Biochemist: Our target is a DNA-binding MarR family transcriptional regulator from Hyphomicrobiales, and the binder is a 64-residue minibinder. Here are the two starting sequences.

Target: MSAVSAPEPAYRLDEQVGFVLRQVQQRHTGIFAAAFGDDMTPTQWSALVRLAEAGECSQNHLGRLIATDVATIKGIADRLIRRGLVETRADPADRRRLLLRLTEAGHDAYRTRAATALDVSSETLAPLSKTEQATLLRLLDRLR

Starting binder: VRQELIDALKARRDELFREINRIERRYLSGLNGGSMTLDEFLAIEREFDKPFDVIDRLIRILEA

Predicted starting complex, target first:
């Protein structure tokens, strides 16, 4: 019987989800930067939004809510605190833990920027029809 | 004069926030094999601690 040769690998970079997702993320990051400038990073904005939704949470919990690691979340929280947008208090149930929440200025920062953030999302998705946008978000949710 | 100094310090603090946000953006854009590692970003971030602390202290003194 004849020897079996392996077919040529069909690995094409443009078909690899990791590469494609990186390019889409770069598009979004560029649009975010154009809209917010140096005022705020996407991760800082995510932190403000999650604190507005949760009211109050620990630093590590916030890191999980915005999908960032422990080292990065500390820096984000510290900068938001220095900026006067976030404050801390001791967790009454566990004195070793600090709880984060928005200050009044933090709530104002969230409220005044929300329309811009919606515009960033709309622009990022603009090449897609409304139906395609809904499908994309649903499919991406199944992957996370 | 006092208020002008406070305003200048706040303006400098705002510049520092913009600088570190630009650096964080560079770090984030490179997460998939970019030019800045997490350790490099954290080292740069720590360099901002002293300028922030000095500015914040001066503002507190002037506003007291």
């Amino acid at each position: 019987m004849s020897a079996v040769s392996a077919p040529e690998p069909a690995y094409r970079l443009d078909e690899q989800v990791g590469f494609v997702l990186r390019q889409v993320q770069q598009r979004h990051t560029g649009i975010f930067a154009a809209a917010f400038g140096d005022d705020m990073t996407p991760t800082q904005w995510s932190a403000l939004v999650r604190l507005a939704e949760a009211g109050e949470c620990s630093q590590n919990h916030l890191g999980r809510l915005i999908a960032t690691d422990v080292a990065t979340i500390k820096g984000i929280a510290d900068r938001l605190i220095r900026r006067g947008l976030v404050e801390t208090r001791a967790d009454p149930a566990d004195r070793r833990r600090l709880l984060l929440r928005l200050t009044e200025a933090g709530h104002d920062a969230y409220r005044t920027r929300a329309a811009t953030a919606l515009d960033v999302s709309s622009e990022t998705l603009a090449p897609l029809s409304k139906t395609e946008q809904a499908t994309l978000l649903r499919l991406l949710d199944r992957l996370r | 004069v006092r208020q002008e100094l406070i305003d200048a310090l706040k303006a400098r603090r705002d510049e520092l926030f913009r600088e570190i946000n630009r650096i964080e953006r560079r770090y984030l854009s490179g997460l998939n094999g970019g030019s800045m590692t997490l350790d490099e970003f954290l080292a740069i971030e720590r360099e901002f601690d002293k300028p922030f602390d000095v500015i914040d202290r001066l503002i507190r003194i002037l506003e007291a």

How does the starting design sit?

Structural biologist: Two binder helices lie against the target. Every structure and every binding outcome we discuss is a computer prediction, not a measurement. In the starting model, helix 1 of the binder brings Arg18, Arg22 and Arg25 to the target's acidic Asp38, while Asn21 hydrogen-bonds to Gln44 and to the backbone of Asp38 and Asp39. Glu24 pairs with the target's Arg79. From helix 2, Glu45 also reaches Arg79, and Asp53 and Asp56 reach Arg82. Phe17 and Phe52 pack against the arginines too. So the target offers an acidic patch, a basic patch and some polar and small residues between them.

Biochemist: Start with helix 2. What does E45K do, given that Glu45 forms a salt bridge with the target's Arg79?

Structural biologist: Predicted binding is weaker, so Glu45 stays in the reference. The replacement swaps a negative charge for a positive one opposite an arginine, and like charges repel, which probably explains the loss. The model no longer settles on a clear placement for Lys45.

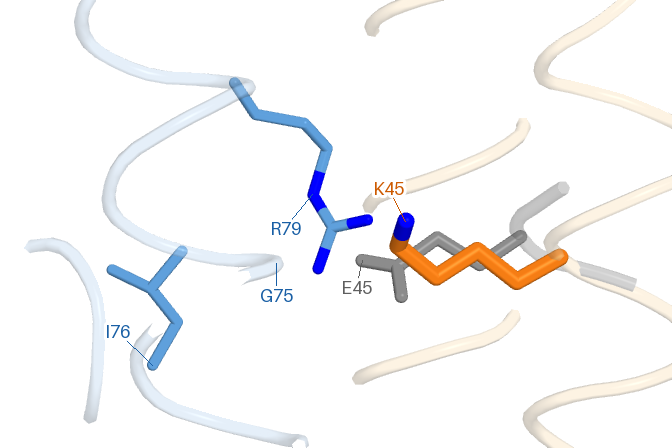
Close-up of E45K, with the old side chain in gray, the new one in orange, and the target's Gly75, Ile76 and Arg79 in blue. These views use one predicted model apiece and draw its polar contacts as dashes; only those that persist from model to model count as bonds in the text.

Biochemist: Now helix 1. Arg25 packs on the target's Ala33 and pairs with its Asp38. What about R25D?

Structural biologist: This variant comes out ahead in the prediction, and Asp25 joins the reference. That is surprising from the contacts alone: the salt bridge to Asp38 disappears, and Asp25 only grazes the target's Thr29, Thr41 and Pro42. Nearby, the binder's Glu24 gains a hydrogen bond to Gln44 and packs on Gln44 and Ile76. Those gains may compensate, but the contacts don't settle it.

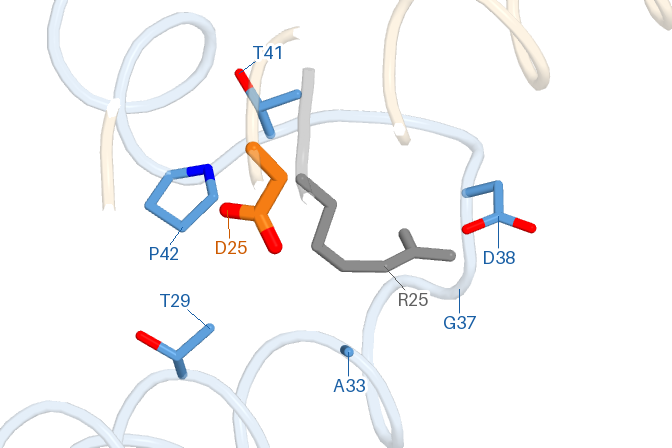
Close-up of R25D near the target's Thr29, Ala33, Gly37, Asp38, Thr41 and Pro42.

Biochemist: Next, three replacements together: D25R, which restores the starting arginine, plus L38R and F52I on helix 2. Leu38 lies lightly against the target's Asp69 and Thr72; Phe52 packs on Arg82.

Structural biologist: The trio is expected to be a much weaker binder, and the reference is unchanged. None of the three new side chains has a dependable position in the model. Since they arrive together, the loss can't be assigned to any one of them.

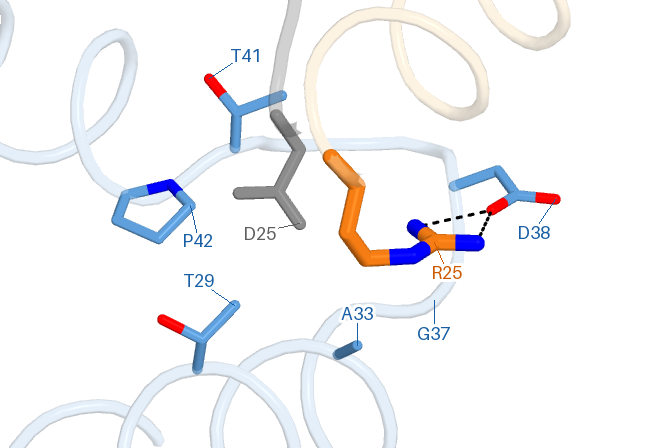
Close-up of D25R, with the target's Thr29, Ala33, Gly37, Asp38, Thr41 and Pro42.

Biochemist: Take position 52 by itself, then: F52L, a smaller, non-aromatic side chain facing Arg82.

Structural biologist: Predicted affinity decreases sharply, and Phe52 stays. The reference packs its aromatic ring on the target's Arg82; in the variant, the interface is no longer reliably modelled. Losing the larger aromatic surface against the arginine is a plausible reason, at least in this version of the binder.

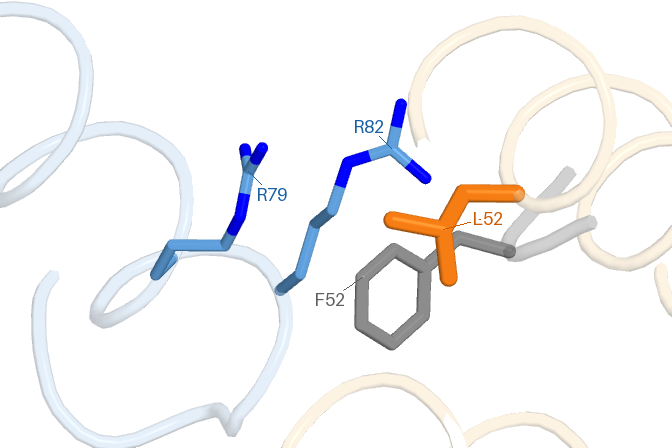
Close-up of F52L beside the target's Arg79 and Arg82.

Biochemist: What of I20L with L31A? Ile20 in helix 1 packs on the target's Arg79, and Leu31 in the loop packs on Gln26.

Structural biologist: The pair falls far behind in the prediction, so both original residues remain. Neither Leu20 nor Ala31 is placed with any certainty. Alanine offers less surface to Gln26, which may contribute, but the two effects can't be separated.

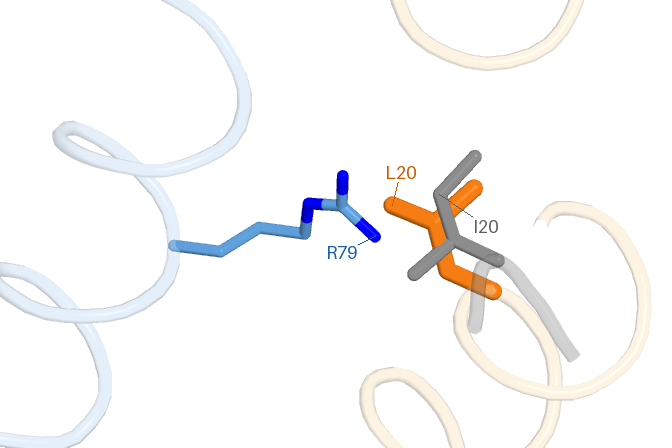
Close-up of I20L beside the target's Arg79.

Biochemist: Another pair: L28F near the end of helix 1, where Leu28 packs on the target's Thr43 and Thr72, and D56E on helix 2, where Asp56 pairs with Arg82.

Structural biologist: Predicted binding is stronger, and both replacements enter the reference. Phe28 keeps the two threonines and adds Ile76, while Glu56 keeps its salt bridge and now also packs on Arg82. Both new side chains are larger and cover more of the target, a likely help, though the model can't say which matters more.

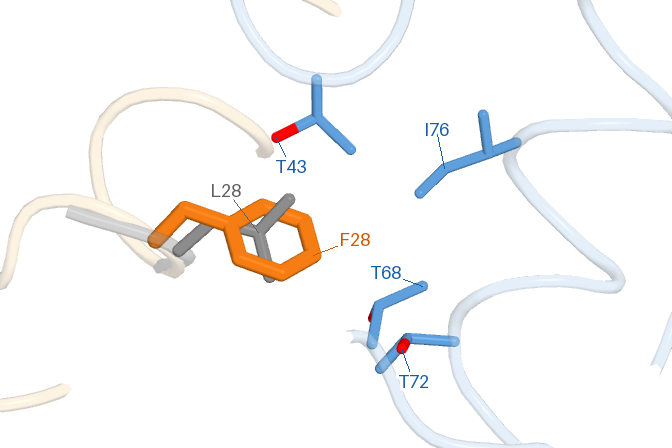
Close-up of L28F among the target's Thr43, Thr68, Thr72 and Ile76.

Biochemist: Back to position 25, where Asp25 now packs on the target's Thr41. Consider D25V.

Structural biologist: The replacement is expected to enhance affinity, and Val25 is carried forward. It packs on Thr41 just as Asp25 does, though Phe28 loses its contact with Ile76. Aspartate forms no salt bridge here, so a likely reason is that valine spares the cost of burying an unpaired charge.

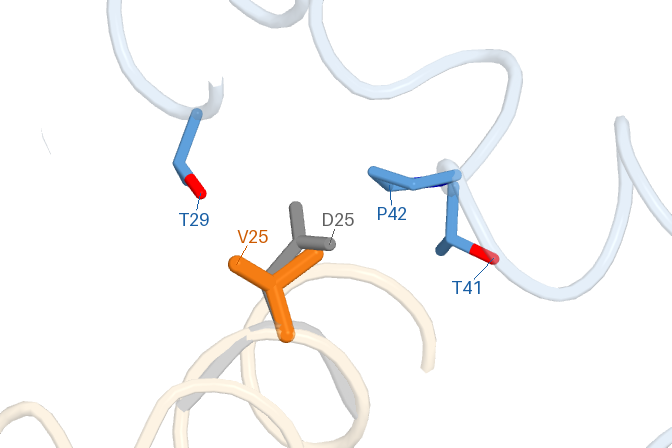
Close-up of D25V, with the target's Thr29, Thr41 and Pro42.

Biochemist: The reference has changed since F52L was first examined. How does that same replacement fare now?

Structural biologist: It comes out behind in the prediction again, though by less than before, and Phe52 stays. Leu52 still packs on the target's Arg82. Around it, Arg18 gains a salt bridge with Asp39 and Phe28 regains Ile76, but Glu24 loses Ile76, Leu38 loses Ala71 and Phe41 loses Thr72. Those scattered losses may outweigh the gains.

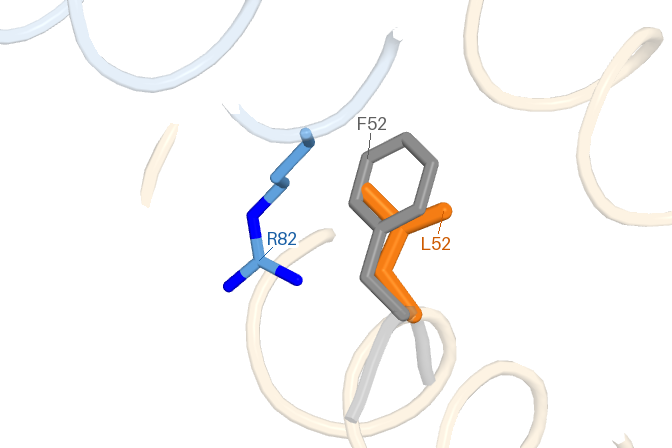
Close-up of F52L in the updated binder, beside the target's Arg82.

Biochemist: Now F52L comes with F17L and D49A. Phe17 packs on the target's Arg82 and Arg83, and Asp49 forms a salt bridge with Arg82.

Structural biologist: Together they give stronger predicted binding, and all three join the reference. Leu17 keeps both arginines and Leu52 keeps Arg82, while Ala49 gives up its salt bridge and only brushes Arg82. Arg18 gains a salt bridge with Asp39, and Phe28 regains Ile76; Leu42 loses Ala71. F52L by itself gives those same two gains yet weaker predicted binding, so the benefit depends on its company. The contacts don't show whether F17L, D49A or the combination supplies it.

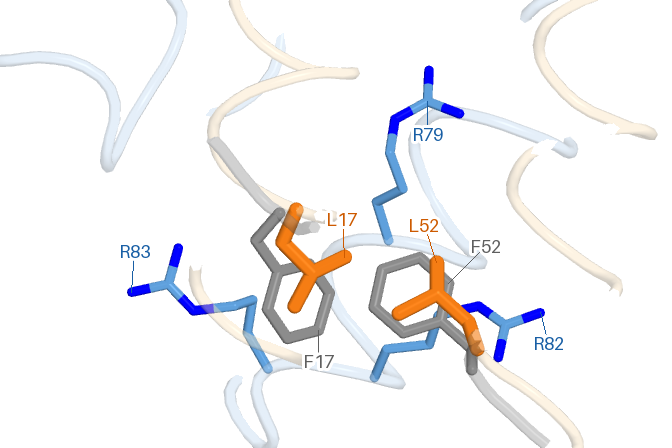
Close-up of F17L and F52L, with the target's Arg79, Arg82 and Arg83.

Biochemist: Next, F28H with E45Y. Phe28 packs on the target's Thr68, Thr72 and Ile76; Glu45 packs on Arg79 and pairs with it.

Structural biologist: The double variant is expected to be a much weaker binder, and the reference stands. Both new side chains lack a trustworthy position. Tyr45 has no negative charge to offer Arg79, and His28 is more polar than phenylalanine; either could contribute.

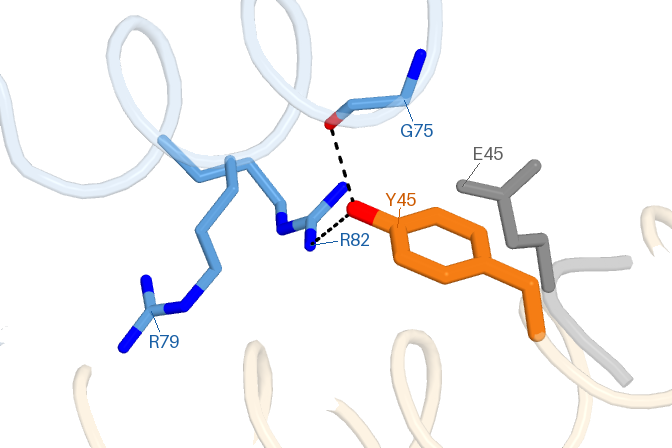
Close-up of E45Y near the target's Gly75, Arg79 and Arg82.

Biochemist: Consider R13H, L38K and E45D together. Arg13 has no steady contact with the target, Leu38 packs on Ala71, and Glu45 is the partner of Arg79.

Structural biologist: Predicted affinity is essentially unchanged, so nothing is carried forward. His13 packs on the target's Arg82, Lys38 trades Ala71 for a salt bridge with Asp69, and Asp45 keeps the salt bridge with Arg79 but not the packing. Elsewhere, Phe41 loses Thr72 and Glu56 loses its packing on Arg82. Gains and losses appear to balance. Asp45 does retain the negative charge that Arg79 can pair with.

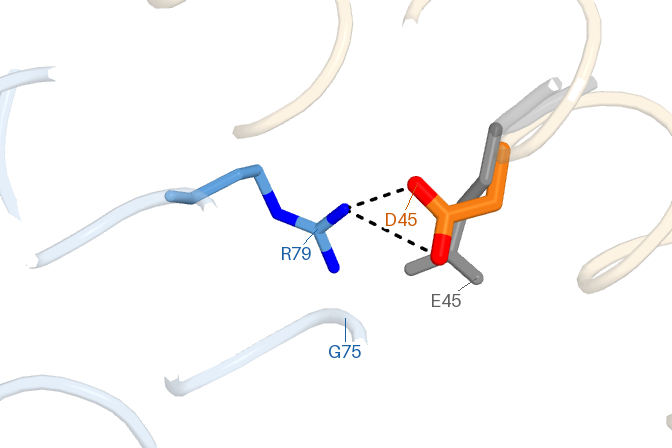
Close-up of E45D beside the target's Gly75 and Arg79.

Biochemist: What about L17Y, L52Y and D53E? The two leucines pack on the target's arginines, and Asp53 pairs with Arg82.

Structural biologist: This trio is predicted to bind far more weakly, and the reference holds. Many local contacts survive: Tyr17 hydrogen-bonds to the target's Gln44 and packs on Arg79 and Arg83, Tyr52 still packs on Arg82, and Glu53 keeps the salt bridge. However, Glu56 loses all contact with Arg82, and the binder's Arg13 comes close to Arg83, where like charges repel. Those changes may hurt, but they hardly account for so large a drop.

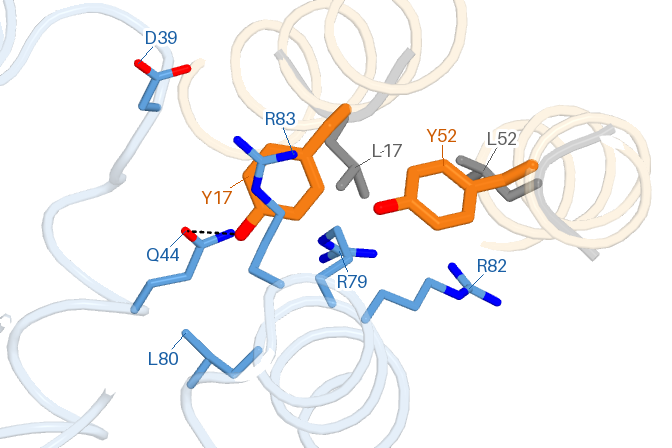
Close-up of L17Y and L52Y, with the target's Asp39, Gln44, Arg79, Leu80, Arg82 and Arg83.

Biochemist: N21Q keeps the amide and lengthens the side chain. Asn21 packs on the target's Thr41 and hydrogen-bonds to Gln44 and to the backbone of Asp38.

Structural biologist: Predicted affinity drops steeply, and Asn21 remains. The model finds no settled arrangement for Gln21. The chemical group is the same, so the extra length is the likely problem: it may not fit where asparagine does.

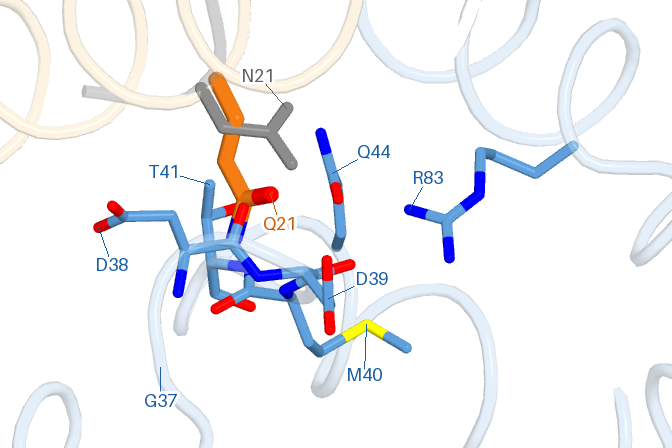
Close-up of N21Q laid onto the earlier design's pose, with the target's Gly37, Asp38, Asp39, Met40, Thr41, Gln44 and Arg83.

Biochemist: And D39E, at the binder's own Asp39 in helix 2?

Structural biologist: It makes no real difference to predicted binding, and the reference keeps Asp39. Neither acid holds a steady contact with the target, and the charge is the same. Leu42 picks up Ala71 in this variant, without a visible benefit.

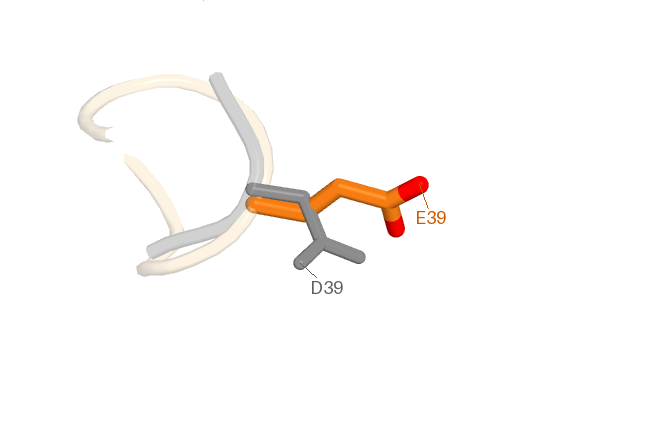
Close-up of D39E, where no target residue is close enough to be drawn.

Biochemist: Now three in helix 1: I20G, R22N and V25H. Ile20 packs on the target's Arg79, Arg22 pairs with Asp38, and Val25 packs on Thr41.

Structural biologist: The combination is expected to reduce affinity severely, so none is kept. No replacement has a reliable pose. Glycine has no side chain to pack on Arg79, and Asn22 can't form a salt bridge with Asp38, so several contacts are probably at risk at once. The share of each is unknown.

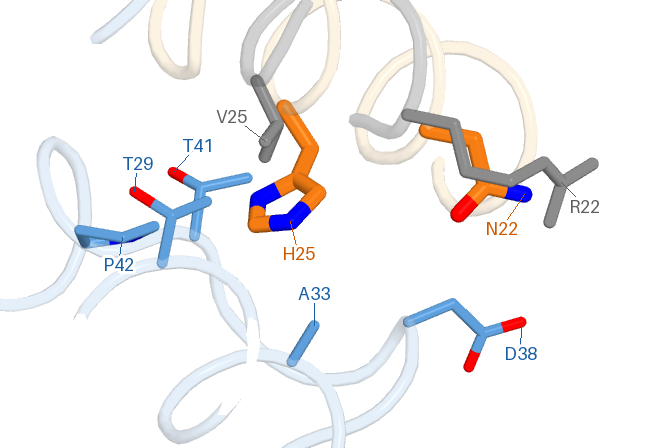
Close-up of R22N and V25H, with the target's Thr29, Ala33, Asp38, Thr41 and Pro42.

Biochemist: D39E returns, this time with F41Y. Phe41 packs on the target's Thr72.

Structural biologist: The two variants, this one and the reference, are level in the prediction, and the reference is retained. Tyr41 still packs on Thr72 and adds a hydrogen bond to Arg79, while Glu39 again lacks a steady contact. The added hydrogen bond brings no predicted gain, perhaps because Arg79 already has acidic partners in Glu24 and Glu45.

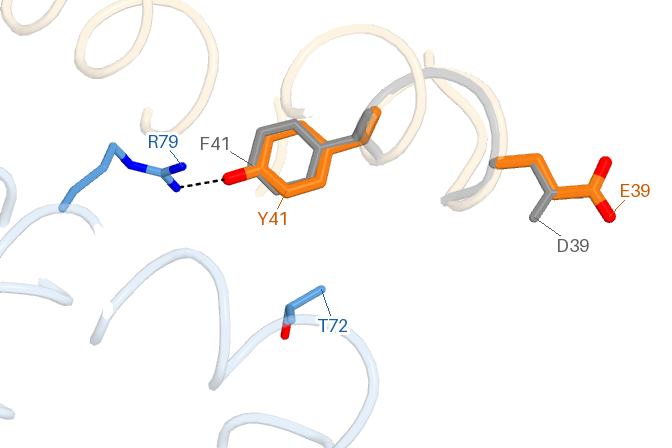
Close-up of D39E and F41Y, with the target's Thr72 and Arg79.

Biochemist: Consider R18Y, F28Q and S29Y on helix 1. Arg18 pairs with the target's Asp39, Phe28 packs on Thr68, Thr72 and Ile76, and Ser29 lies lightly against Gln25 and Thr29.

Structural biologist: Predicted binding is much weaker, and the reference is unchanged. Tyr29 gains packing on Gln25, Thr29 and Pro42 and a hydrogen bond to Thr43. Against that, Tyr18 can't form the salt bridge with Asp39, and Gln28 only skims the surface that Phe28 covers. Losing a charge pair and an aromatic contact may outweigh what Tyr29 adds, though the three effects remain entangled.

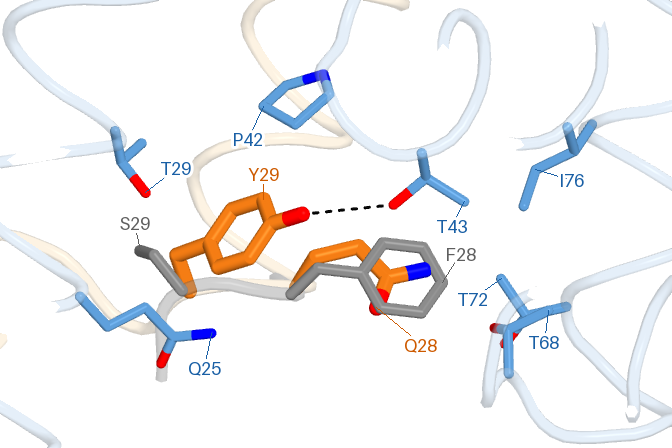
Close-up of F28Q and S29Y, with the target's Gln25, Thr29, Pro42, Thr43, Thr68, Thr72 and Ile76.

Biochemist: Which design stands as the best overall?

Structural biologist: The one carrying F17L, R25V, L28F, D49A, F52L and D56E relative to the start. It is predicted to bind far more strongly than the starting design.

Final binder: VRQELIDALKARRDELLREINRIEVRYFSGLNGGSMTLDEFLAIEREFAKPLDVIERLIRILEA

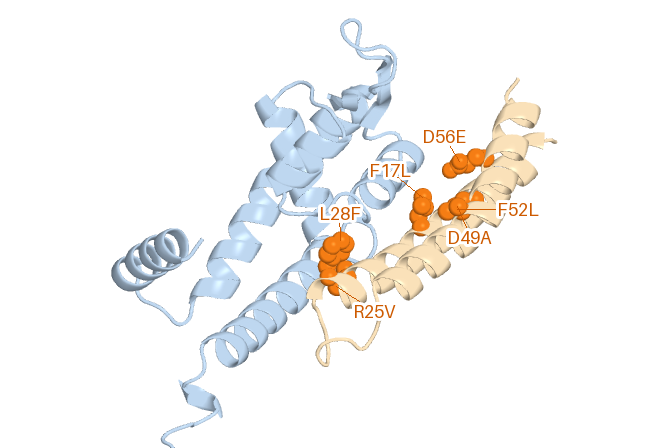
The whole final complex, with the target in pale blue, the binder in pale orange, and the side chains that differ from the start as orange spheres.

Biochemist: So what does this target want from a binder?

Structural biologist: The predictions favor matching its charges. Opposite Arg79 and Arg82, keep acids at binder positions 24, 45, 53 and 56. Position 45 is the best tested: lysine alone weakens predicted binding, while aspartate is tolerated within a neutral trio. Opposite Asp38 and Asp39, keep Arg18 and Arg22, though their replacements were only examined in groups.

Between those patches, fit matters. Asn21 looks particularly exacting, since even glutamine is predicted to cost a great deal. Position 25 favors valine over aspartate, and aspartate over the original arginine, so a salt bridge isn't always worth having. At position 28, a large aromatic side chain suits the threonines and Ile76; the polar histidine and glutamine appear only in much weaker combinations. Ile20 is also best left alone, with the same caution about grouped edits.

Leucines at 17 and 52 work together in the best design, but F52L alone is predicted to hurt, so that position should be judged in context. Tyrosines there, combined with D53E, fare badly. Position 39 tolerates either acid, and Phe41 can probably become tyrosine without much effect. Above all, avoid positive charge facing the target's arginines, and don't count contacts as proof of stronger binding: several variants gain them without any predicted benefit.